# A nanobody against a bacterial pterin kinase: the interface, edit by edit

Our target is 2-amino-4-hydroxy-6-hydroxymethyldihydropteridine diphosphokinase from bacteria.

Target sequence: MRYAISLGSNDKSGEYLKKAIDALKKSGEIEKVSPVYETEPFETPCTENFLNACIILKTGMRPAELLDFTQGIERSLGRTSKGDKACRTIDIDILLAMDTIFYSRNLRIPHPELHRRGFFLVPLSDIAGGWIDPLTGKRIKELVEDLGNTGGIWKTGISLE

Starting nanobody, numbered like the target, sequentially along the chain shown: DVQLVESGGGSVQAGGSLRLSCAASGKTSSVKFMGWFRQAPGKEREGVAAGMTTDGYRYYADSVKGRFTVSLDNAENTVYLQMNSLKPEDTALYYCAAYAFDDEGTVNVRTGTYWGQGTQVTVSS

Modelled complex:
């Protein structure tokens, strides 16, 4: 199964994004990695900008297994609690699973905020612009256009390859 | 083996209201997510609103948020779309969709999505 995954960190060196990618390689093959973007904080008490990137992960893990795995990575890299609004070392969000809707109390695929968040959509469009969000029926490229204003998001020179 | 029948479409003036309904029949026990798409002339079909039958989760497109409300009647296997403050831009053919989940909580949307025939909504200025 192919997943679109978002990585976010307040560590501007890119080290924690790289560590998260290295850990995710244990679950499968990373087929694509987006450019790294710097983004202004949104709905967080953190005042520092974030680094954001997306990947395409091919894995045999089902959605619930992948959630457990990504939460394990977040704990290992120093995330202190789920729901904490303080600055976070690493966030790993499952955005899409191609043509799959998954629904449980702890996980929703497509991610319910996908269509509203430039820090999800901008890096994702670089590697999956033709993917269709099954909830909106729109391509990721179209969702970026629909946002219109993506101010506070800009590409960096950081590489995760 | 899920059938969907929409009703409630029609013509209204801008600022008016309509209520769409969609009744599901057949093997509905696996249907846990129902919603509404629309297609305007010359445009691709887009998601409008949707809801889970079990936990109160609701999705709304930004263009309709605050104006449209999706609700579900589990006893009647029916989803509703209350459309208020209608605008000419809301003119479209409105389709009901239902998603049949497997035992693992997944839907493949190519094979597990059921569609109604659509009901026309026309909003004149």
């Amino acid at each position: 199964m192919r997943y679109a995954i978002s990585l976010g960190s307040n560590d501007k060196s890119g080290e924690y994004l790289k560590k998260a990618i290295d850990a995710l390689k244990k679950s499968g093959e990373i087929e694509k990695v987006s450019p790294v973007y710097e983004t202004e904080p949104f709905e967080t008490p953190c005042t520092e900008n974030f680094l954001n990137a997306c990947i395409i992960l091919k894995t045999g893990m089902r959605p619930a297994e992948l959630l457990d795995f990504t939460q394990g990575i977040e704990r290992s890299l120093g995330r202190t609690s789920k729901g904490d609004k303080a600055c976070r070392t690493i966030d790993i969000d499952i955005l899409l699973a191609m043509d799959t809707i998954f629904y449980s109390r702890n996980l929703r695929i497509p991610h319910p905020e996908l269509h509203r968040r430039g820090f999800f959509l901008v890096p994702l469009s670089d590697i999956a612009g033709g993917w269709i969000d099954p909830l909106t029926g729109k391509r990721i490229k179209e969702l970026v256009e629909d946002l219109g204003n993506t101010g506070g998001i800009w590409k960096t020179g950081i590489s995760l390859e | 083996d899920v059938q969907l029948v929409e009703s409630g479409g029609g013509s209204v003036q801008a600022g008016g209201s309509l209520r769409l309904s969609c009744a599901a029949s057949g093997k509905t026990s696996s249907v846990k997510f129902m919603g509404w798409f629309r297609q305007a002339p010359g445009k691709e079909r887009e998601g409008v609103a949707a809801g889970m039958t079990t936990d109160g989760y609701r999705y709304y497109a930004d263009s309709v948020k605050g104006r449209f409300t999706v609700s579900l009647d589990n006893a009647e296997n029916t989803v509703y779309l209350q459309m208020n403050s209608l605008k000419p831009e809301d003119t479209a053919l409105y389709y009901c969709a239902a998603y049949a989940f497997d035992d693992e909580g997944t839907v493949n949307v190519r094979t597990g999505t059921y569609w109604g025939q659509g009901t026309q909504v026309t909003v004149s200025s």

Everything here about structure and binding was calculated; none of it was measured.

## Around Asp99 and His115

The first variant was p.Gly105Trp + p.Arg110Asn, both in the binder's CDR3 loop. Gly105 shared a backbone-to-backbone hydrogen bond with target Tyr103, while Arg110 lay against target Asp99 and formed a salt bridge with it. The predicted outcome of p.Gly105Trp + p.Arg110Asn was no real change in binding to the target, so the starting design stayed the parent. Trp105 kept the backbone bond, and Asn110 hydrogen-bonded to Asp99. Asparagine is uncharged but polar, which may be why losing the salt bridge cost so little.

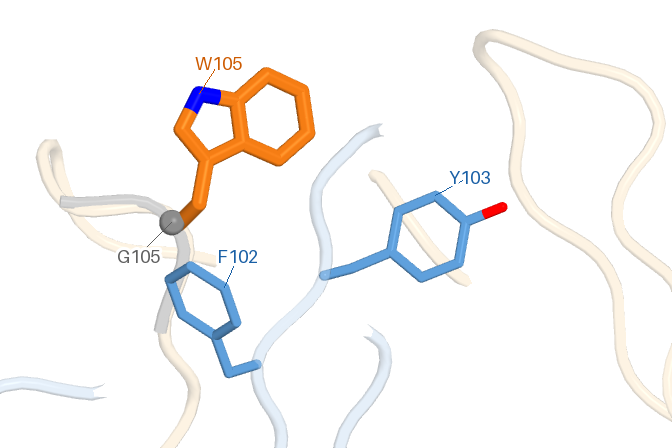
Close-up of p.Gly105Trp near target Phe102 and Tyr103, with the old side chain in gray, the new one in orange and the target's residues in blue. In every panel, a dashed line is a polar contact in that particular model; some don't hold up in repeat predictions, and the text doesn't count them.

Next came p.Tyr59Asp + p.Arg110Ser. Tyr59, in CDR2, rested on target His115 and Thr136; Arg110 was again the partner of Asp99. After p.Tyr59Asp + p.Arg110Ser, the binder was predicted to hold on to the target more loosely than the parent did, and the parent was kept. Asp59 found a salt bridge with target Arg116, but Ser110 made only slight contact with Asp99. A likely reason is that one new charge pair did not repay the loss of both an aromatic contact and an existing charge pair.

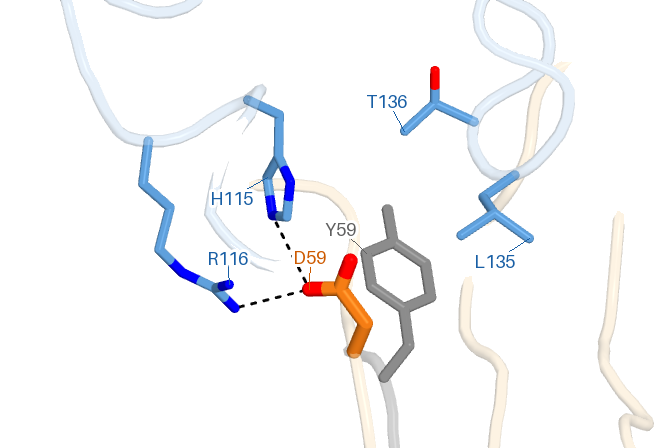
Close-up of p.Tyr59Asp, with target His115, Arg116, Leu135 and Thr136.

## CDR3 along the strand from Thr100 to Tyr103

The variant p.Tyr99His + p.Thr106Asn changed two more CDR3 positions. Tyr99 sat against target Ile101, and Thr106 touched Thr100 and Phe102. Introducing p.Tyr99His + p.Thr106Asn was predicted to lower binding to the target by a large margin, so neither edit was carried forward. Neither new side chain could be placed with confidence, so contacts explain little here. One inference is that histidine, smaller and more polar than tyrosine, suited Ile101 less well.

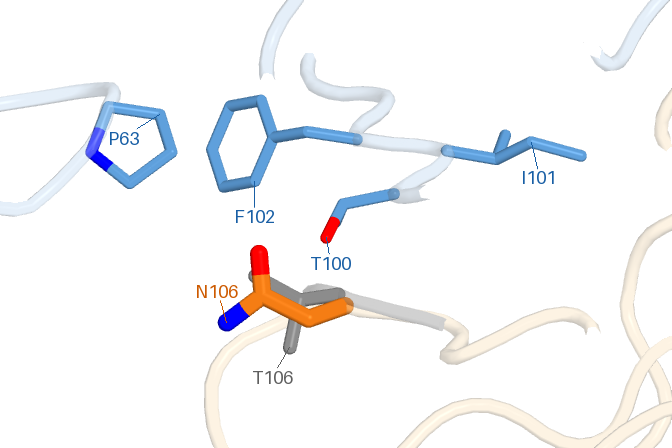
Close-up of p.Thr106Asn, with target Pro63, Thr100, Ile101 and Phe102.

In p.Phe101Asn + p.Gly105Tyr, Phe101 started out packed on target Ile101 and Tyr103, and Gly105 held its backbone bond to Tyr103. This pair, placed in the parent, was predicted to shift binding unfavorably, and the parent stood. Tyr105 kept the backbone bond and added contacts with Phe102, Tyr103 and Ser104. Asn101, however, had no lasting contact, and the binder's Glu104 lost its packing and salt bridge with target Arg62. Polar asparagine probably made a poor substitute for phenylalanine beside Ile101 and Tyr103.

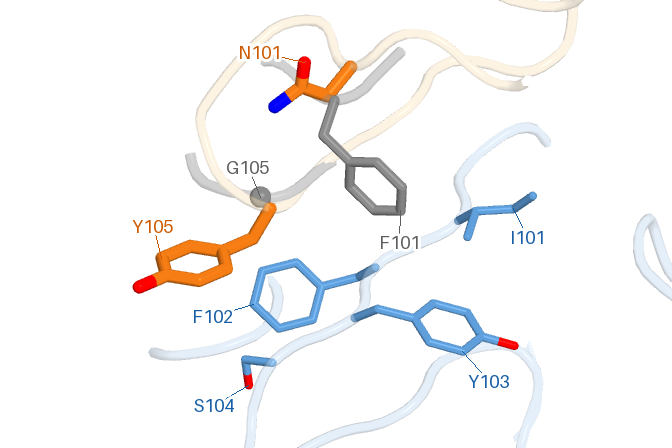
Close-up of p.Phe101Asn + p.Gly105Tyr, with target Ile101, Phe102, Tyr103 and Ser104.

The edit p.Val107Phe stood alone. Val107, also in CDR3, shared a backbone-to-backbone hydrogen bond with Ile101. According to the prediction, p.Val107Phe made the binder much worse at holding the target, and valine stayed. The position of Phe107 was itself uncertain. Perhaps the larger ring was simply too big for this spot.

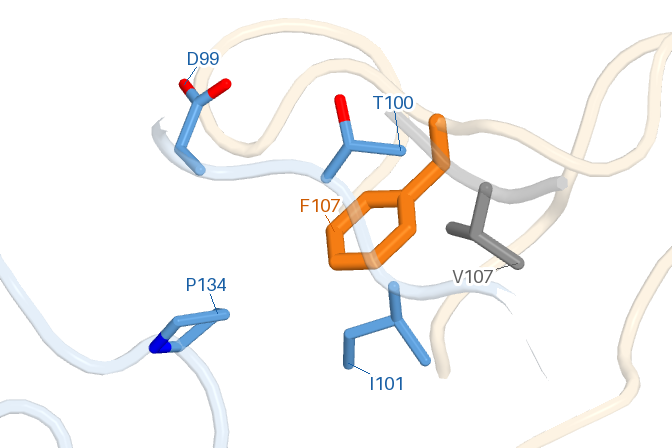
Close-up of p.Val107Phe, with target Asp99, Thr100, Ile101 and Pro134.

Two positions along, p.Val109Thr was also a single edit. Val109 had a backbone-to-backbone hydrogen bond with Asp99 and lay against Asp99, Ile101 and Pro134. In the p.Val109Thr variant, the bond with the target was predicted to be stronger than in the parent, so this variant became the new parent. Thr109 kept all those contacts, touched Thr100 as well, and used its side chain to hydrogen-bond to the backbone of Asp99. That extra polar bond is the likely reason, even though the binder's Glu44 lost a salt bridge with target Arg139.

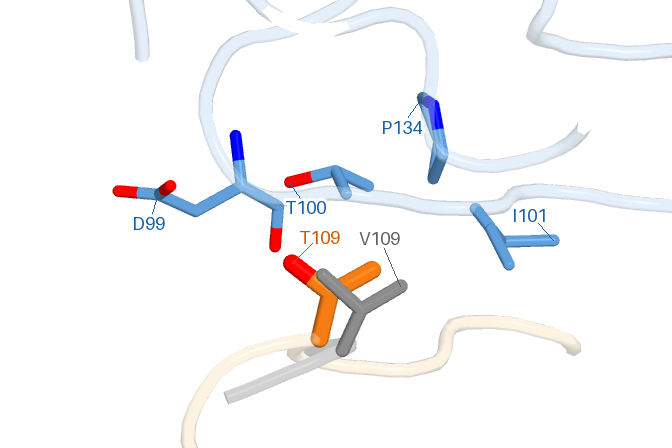
Close-up of p.Val109Thr, with target Asp99, Thr100, Ile101 and Pro134.

The variant p.Val107Ala + p.Thr109Val followed. In this parent Val107 had its backbone bond to Ile101 and also packed on it, while Thr109 had the contacts just described. The predicted outcome of p.Val107Ala + p.Thr109Val was a loss of binding to the target, and the parent remained. Ala107 kept only the backbone bond; Val109 lost the side-chain hydrogen bond and the touch on Thr100. Less nonpolar surface at 107 and one fewer polar bond at 109 may both have counted, but the pair cannot separate them.

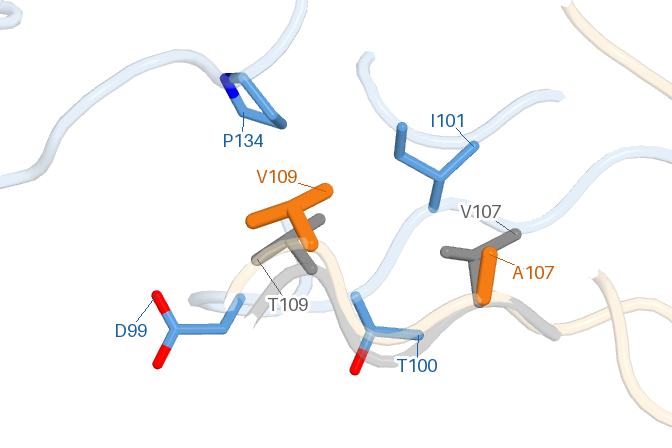
Close-up of p.Val107Ala + p.Thr109Val, with target Asp99, Thr100, Ile101 and Pro134.

## The arginines at 62 and 108

With p.Glu104Tyr + p.Thr113Val, we stay in CDR3. Glu104 packed on Arg62 and formed a salt bridge with it; Thr113 had no lasting contact with the target. After p.Glu104Tyr + p.Thr113Val, the binder was predicted to hold on to the target more tightly than the parent did, and both edits were carried forward. Tyr104 still packed on Arg62, now without the salt bridge, and Val113 remained out of contact. Phe101 also lost its contact with Ile101. An aromatic ring can lie well against arginine, but the contacts do not really explain the gain, nor say which edit earned it.

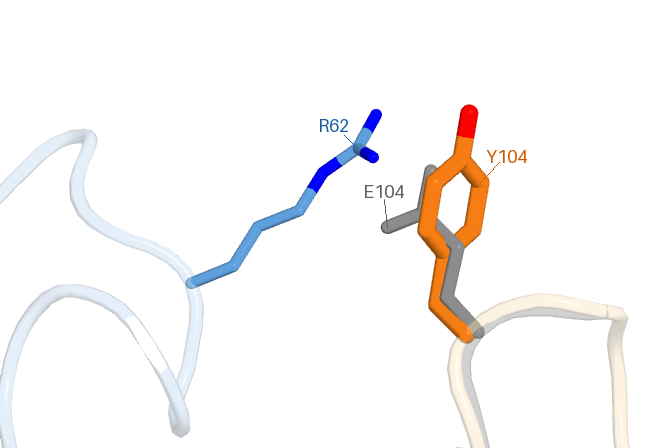
Close-up of p.Glu104Tyr, with target Arg62.

In CDR2, the variant was p.Asp55Glu + p.Tyr57Asp. Asp55 formed a salt bridge with target Arg108, and Tyr57 packed on Tyr103 and Arg108. Introducing p.Asp55Glu + p.Tyr57Asp was predicted to lower binding to the target, so the parent was unchanged. Glu55 kept no lasting contact, and Asp57 only grazed Arg108. The likely cost was the loss of both a charge pair and an aromatic surface, with the edits' shares unknown.

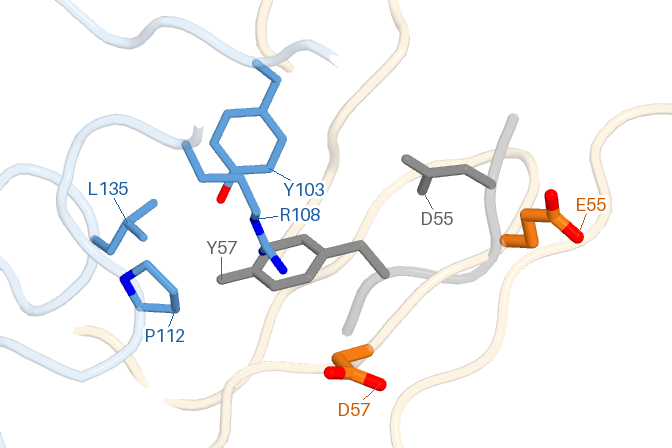
Close-up of p.Asp55Glu + p.Tyr57Asp, with target Tyr103, Arg108, Pro112 and Leu135.

## Tyr103 and the patch at His115 and Leu135

The single edit p.Phe101Leu returned to CDR3, where Phe101 now packed on Tyr103 alone. Placed in the parent, p.Phe101Leu was predicted to shift binding strongly in the unfavorable direction, and phenylalanine was kept. Leu101 had no lasting contact, and Gly105 lost its backbone bond to Tyr103, although Thr106 gained contacts with Pro63 and Thr100. Leucine is nonpolar too, so the missing aromatic ring is the probable reason.

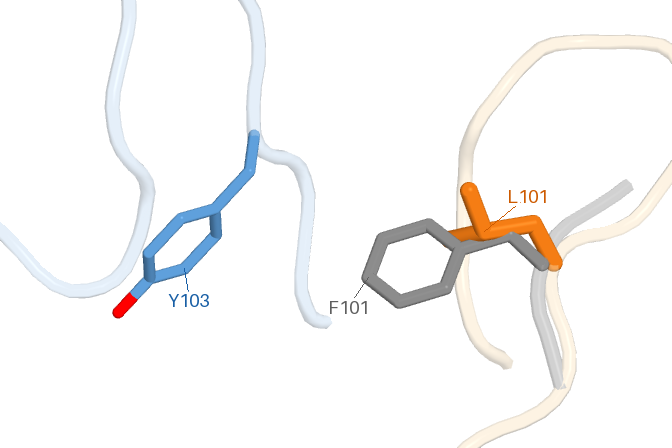
Close-up of p.Phe101Leu, with target Tyr103.

Then came p.Tyr59Met in CDR2. In this parent Tyr59 rested on His115 and Leu135. According to the prediction, p.Tyr59Met made the binder no better or worse at holding the target, and the parent was retained. Met59 kept Leu135 but not His115, and the binder's Phe33 lost its contact with Tyr103. On the other side of the ledger, the binder's Lys65 no longer sat close to the like-charged Arg116, which may have offset some of the loss.

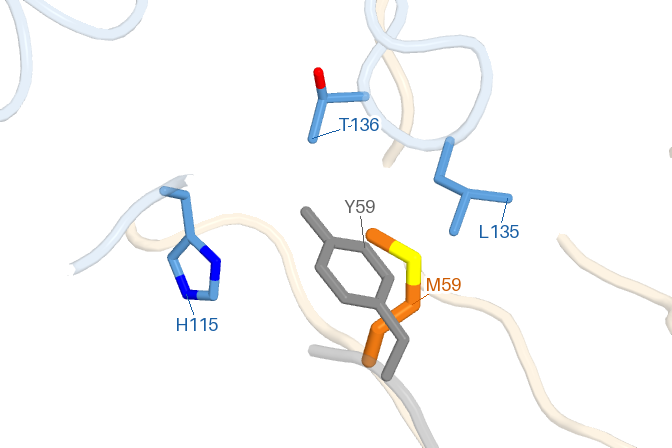
Close-up of p.Tyr59Met, with target His115, Leu135 and Thr136.

The same position appeared in p.Tyr59Phe + p.Thr106Ser. Tyr59 had the contacts just named, while Thr106 made only slight contact with Thr100, Ile101 and Phe102. In the p.Tyr59Phe + p.Thr106Ser variant, the bond with the target was predicted to be stronger than in the parent, and it became the new parent. Phe59 kept His115 and Leu135 and added Thr136; Tyr57 gained Pro112; Ser106 touched its neighbors as lightly as before. Phenylalanine's less polar ring may suit Leu135 better, though the edits were not tested apart.

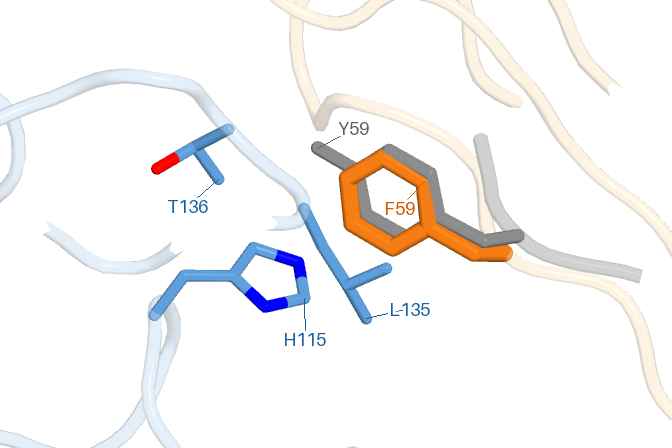
Close-up of p.Tyr59Phe, with target His115, Leu135 and Thr136.

## Ile101 and its surroundings

The edit p.Tyr99Val took up the CDR3 tyrosine packed on Ile101. The predicted outcome of p.Tyr99Val was a large loss of binding to the target, and tyrosine stayed. Val99 only brushed Ile101, though Phe101 regained contact there. Valine is nonpolar but much smaller than tyrosine, so lost aromatic surface is a fair inference.

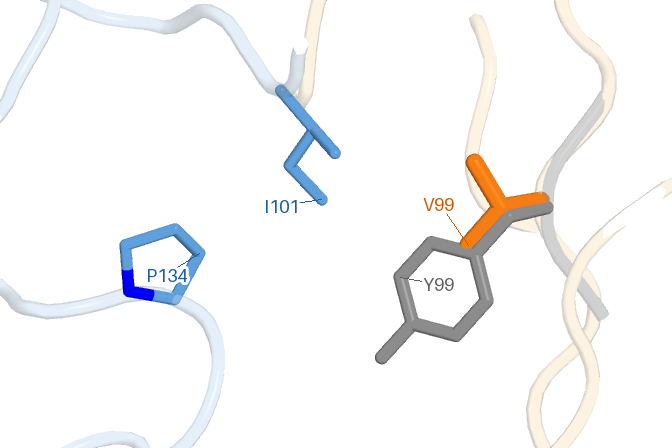
Close-up of p.Tyr99Val, with target Ile101 and Pro134.

In p.Tyr104Arg, the parent's Tyr104 packed on Arg62. After p.Tyr104Arg, the binder was predicted to hold on to the target about as tightly as the parent did, and Tyr104 was kept. Arg104 still packed on Arg62 despite bringing two positive charges together. The packing may have made up for the repulsion.

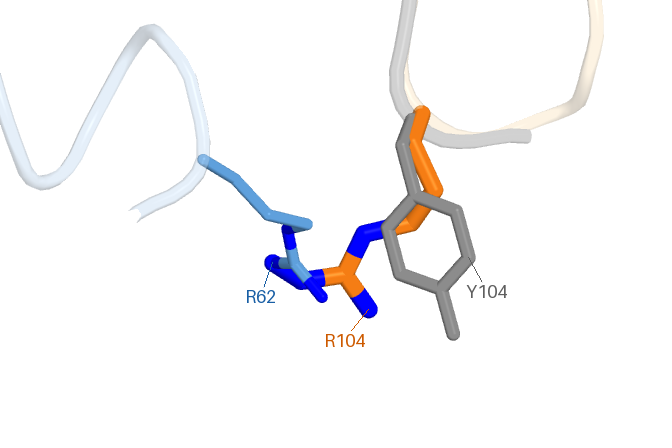
Close-up of p.Tyr104Arg, with target Arg62.

The variant p.Phe33Trp + p.Phe59Leu joined CDR1 to CDR2. Phe33 packed on Tyr103 and Leu135; Phe59 covered His115, Leu135 and Thr136. Introducing p.Phe33Trp + p.Phe59Leu was predicted to lower binding to the target greatly, and the parent held. Both new side chains touched only Leu135, and Tyr57 lost Pro112. Losing the ring at 59 may have contributed, but the pair leaves each edit's share open.

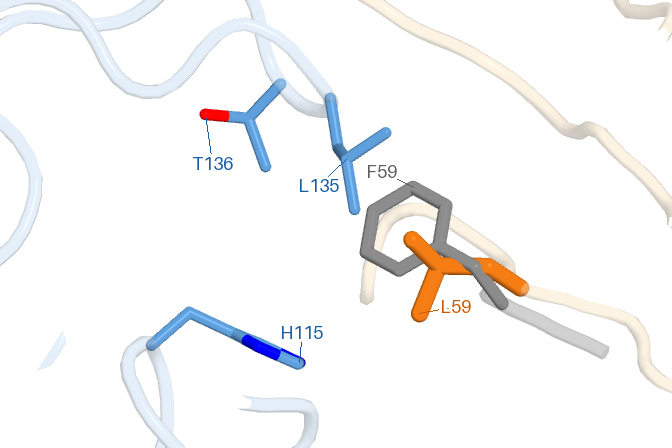
Close-up of p.Phe59Leu, with target His115, Leu135 and Thr136.

The last variant was p.Val107Ile, at the CDR3 valine with its backbone bond to Ile101. Placed in the parent, p.Val107Ile was predicted to shift binding unfavorably, and valine stayed. Ile107 kept the backbone bond and even packed on Ile101, so the contacts do not explain the loss. The extra bulk may have been unwelcome, as it perhaps was with phenylalanine.

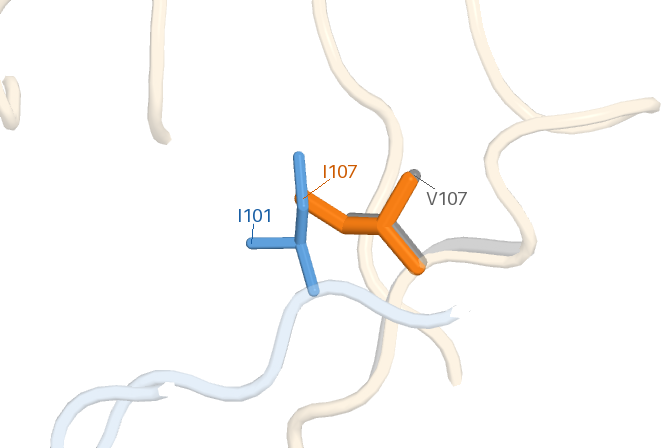
Close-up of p.Val107Ile, with target Ile101.

## The final complex

The overall best was therefore the parent carrying p.Tyr59Phe + p.Glu104Tyr + p.Thr106Ser + p.Val109Thr + p.Thr113Val, predicted to bind far better than the starting design.

Final nanobody sequence: DVQLVESGGGSVQAGGSLRLSCAASGKTSSVKFMGWFRQAPGKEREGVAAGMTTDGYRFYADSVKGRFTVSLDNAENTVYLQMNSLKPEDTALYYCAAYAFDDYGSVNTRTGVYWGQGTQVTVSS

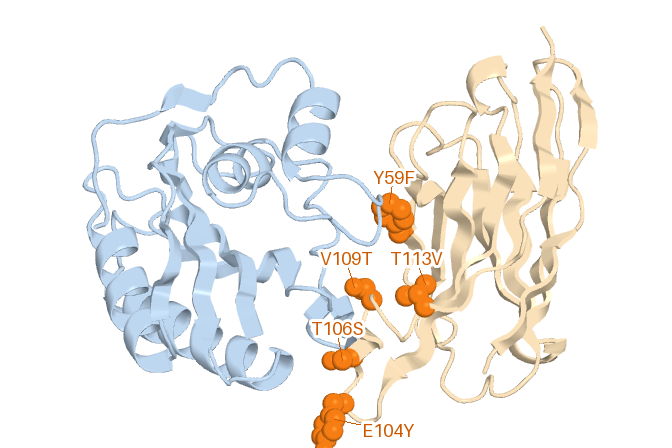
The whole final complex, with the target in pale blue, the binder in pale orange and the side chains that differ from the start as orange spheres.

## What this target wants from a binder

The predictions favor a CDR3 that runs along the target's Asp99 to Tyr103 stretch. Tyrosine at 99, against Ile101, and phenylalanine at 101, against Tyr103, look hardest to replace: smaller or more polar side chains lost out at both. At 107 the predictions favor valine, with larger side chains disfavored and alanine doubtful, since it was tried only in a pair. At 109 they favor threonine, which can bond to Asp99 through its side chain as well as its backbone.

At 59, facing His115 and Leu135, an aromatic residue looks best, probably phenylalanine. Methionine was tolerated; aspartate and leucine appeared only in losing pairs. Against Arg62, position 104 seems tolerant: tyrosine and arginine scarcely differed, and a salt bridge was not essential.

Asp55 facing Arg108, Tyr57 beside it and Arg110 facing Asp99 are sensible to keep, though their edits always came in company. Above all, the predictions advise against trading a well-packed aromatic ring for a new charge or a smaller side chain.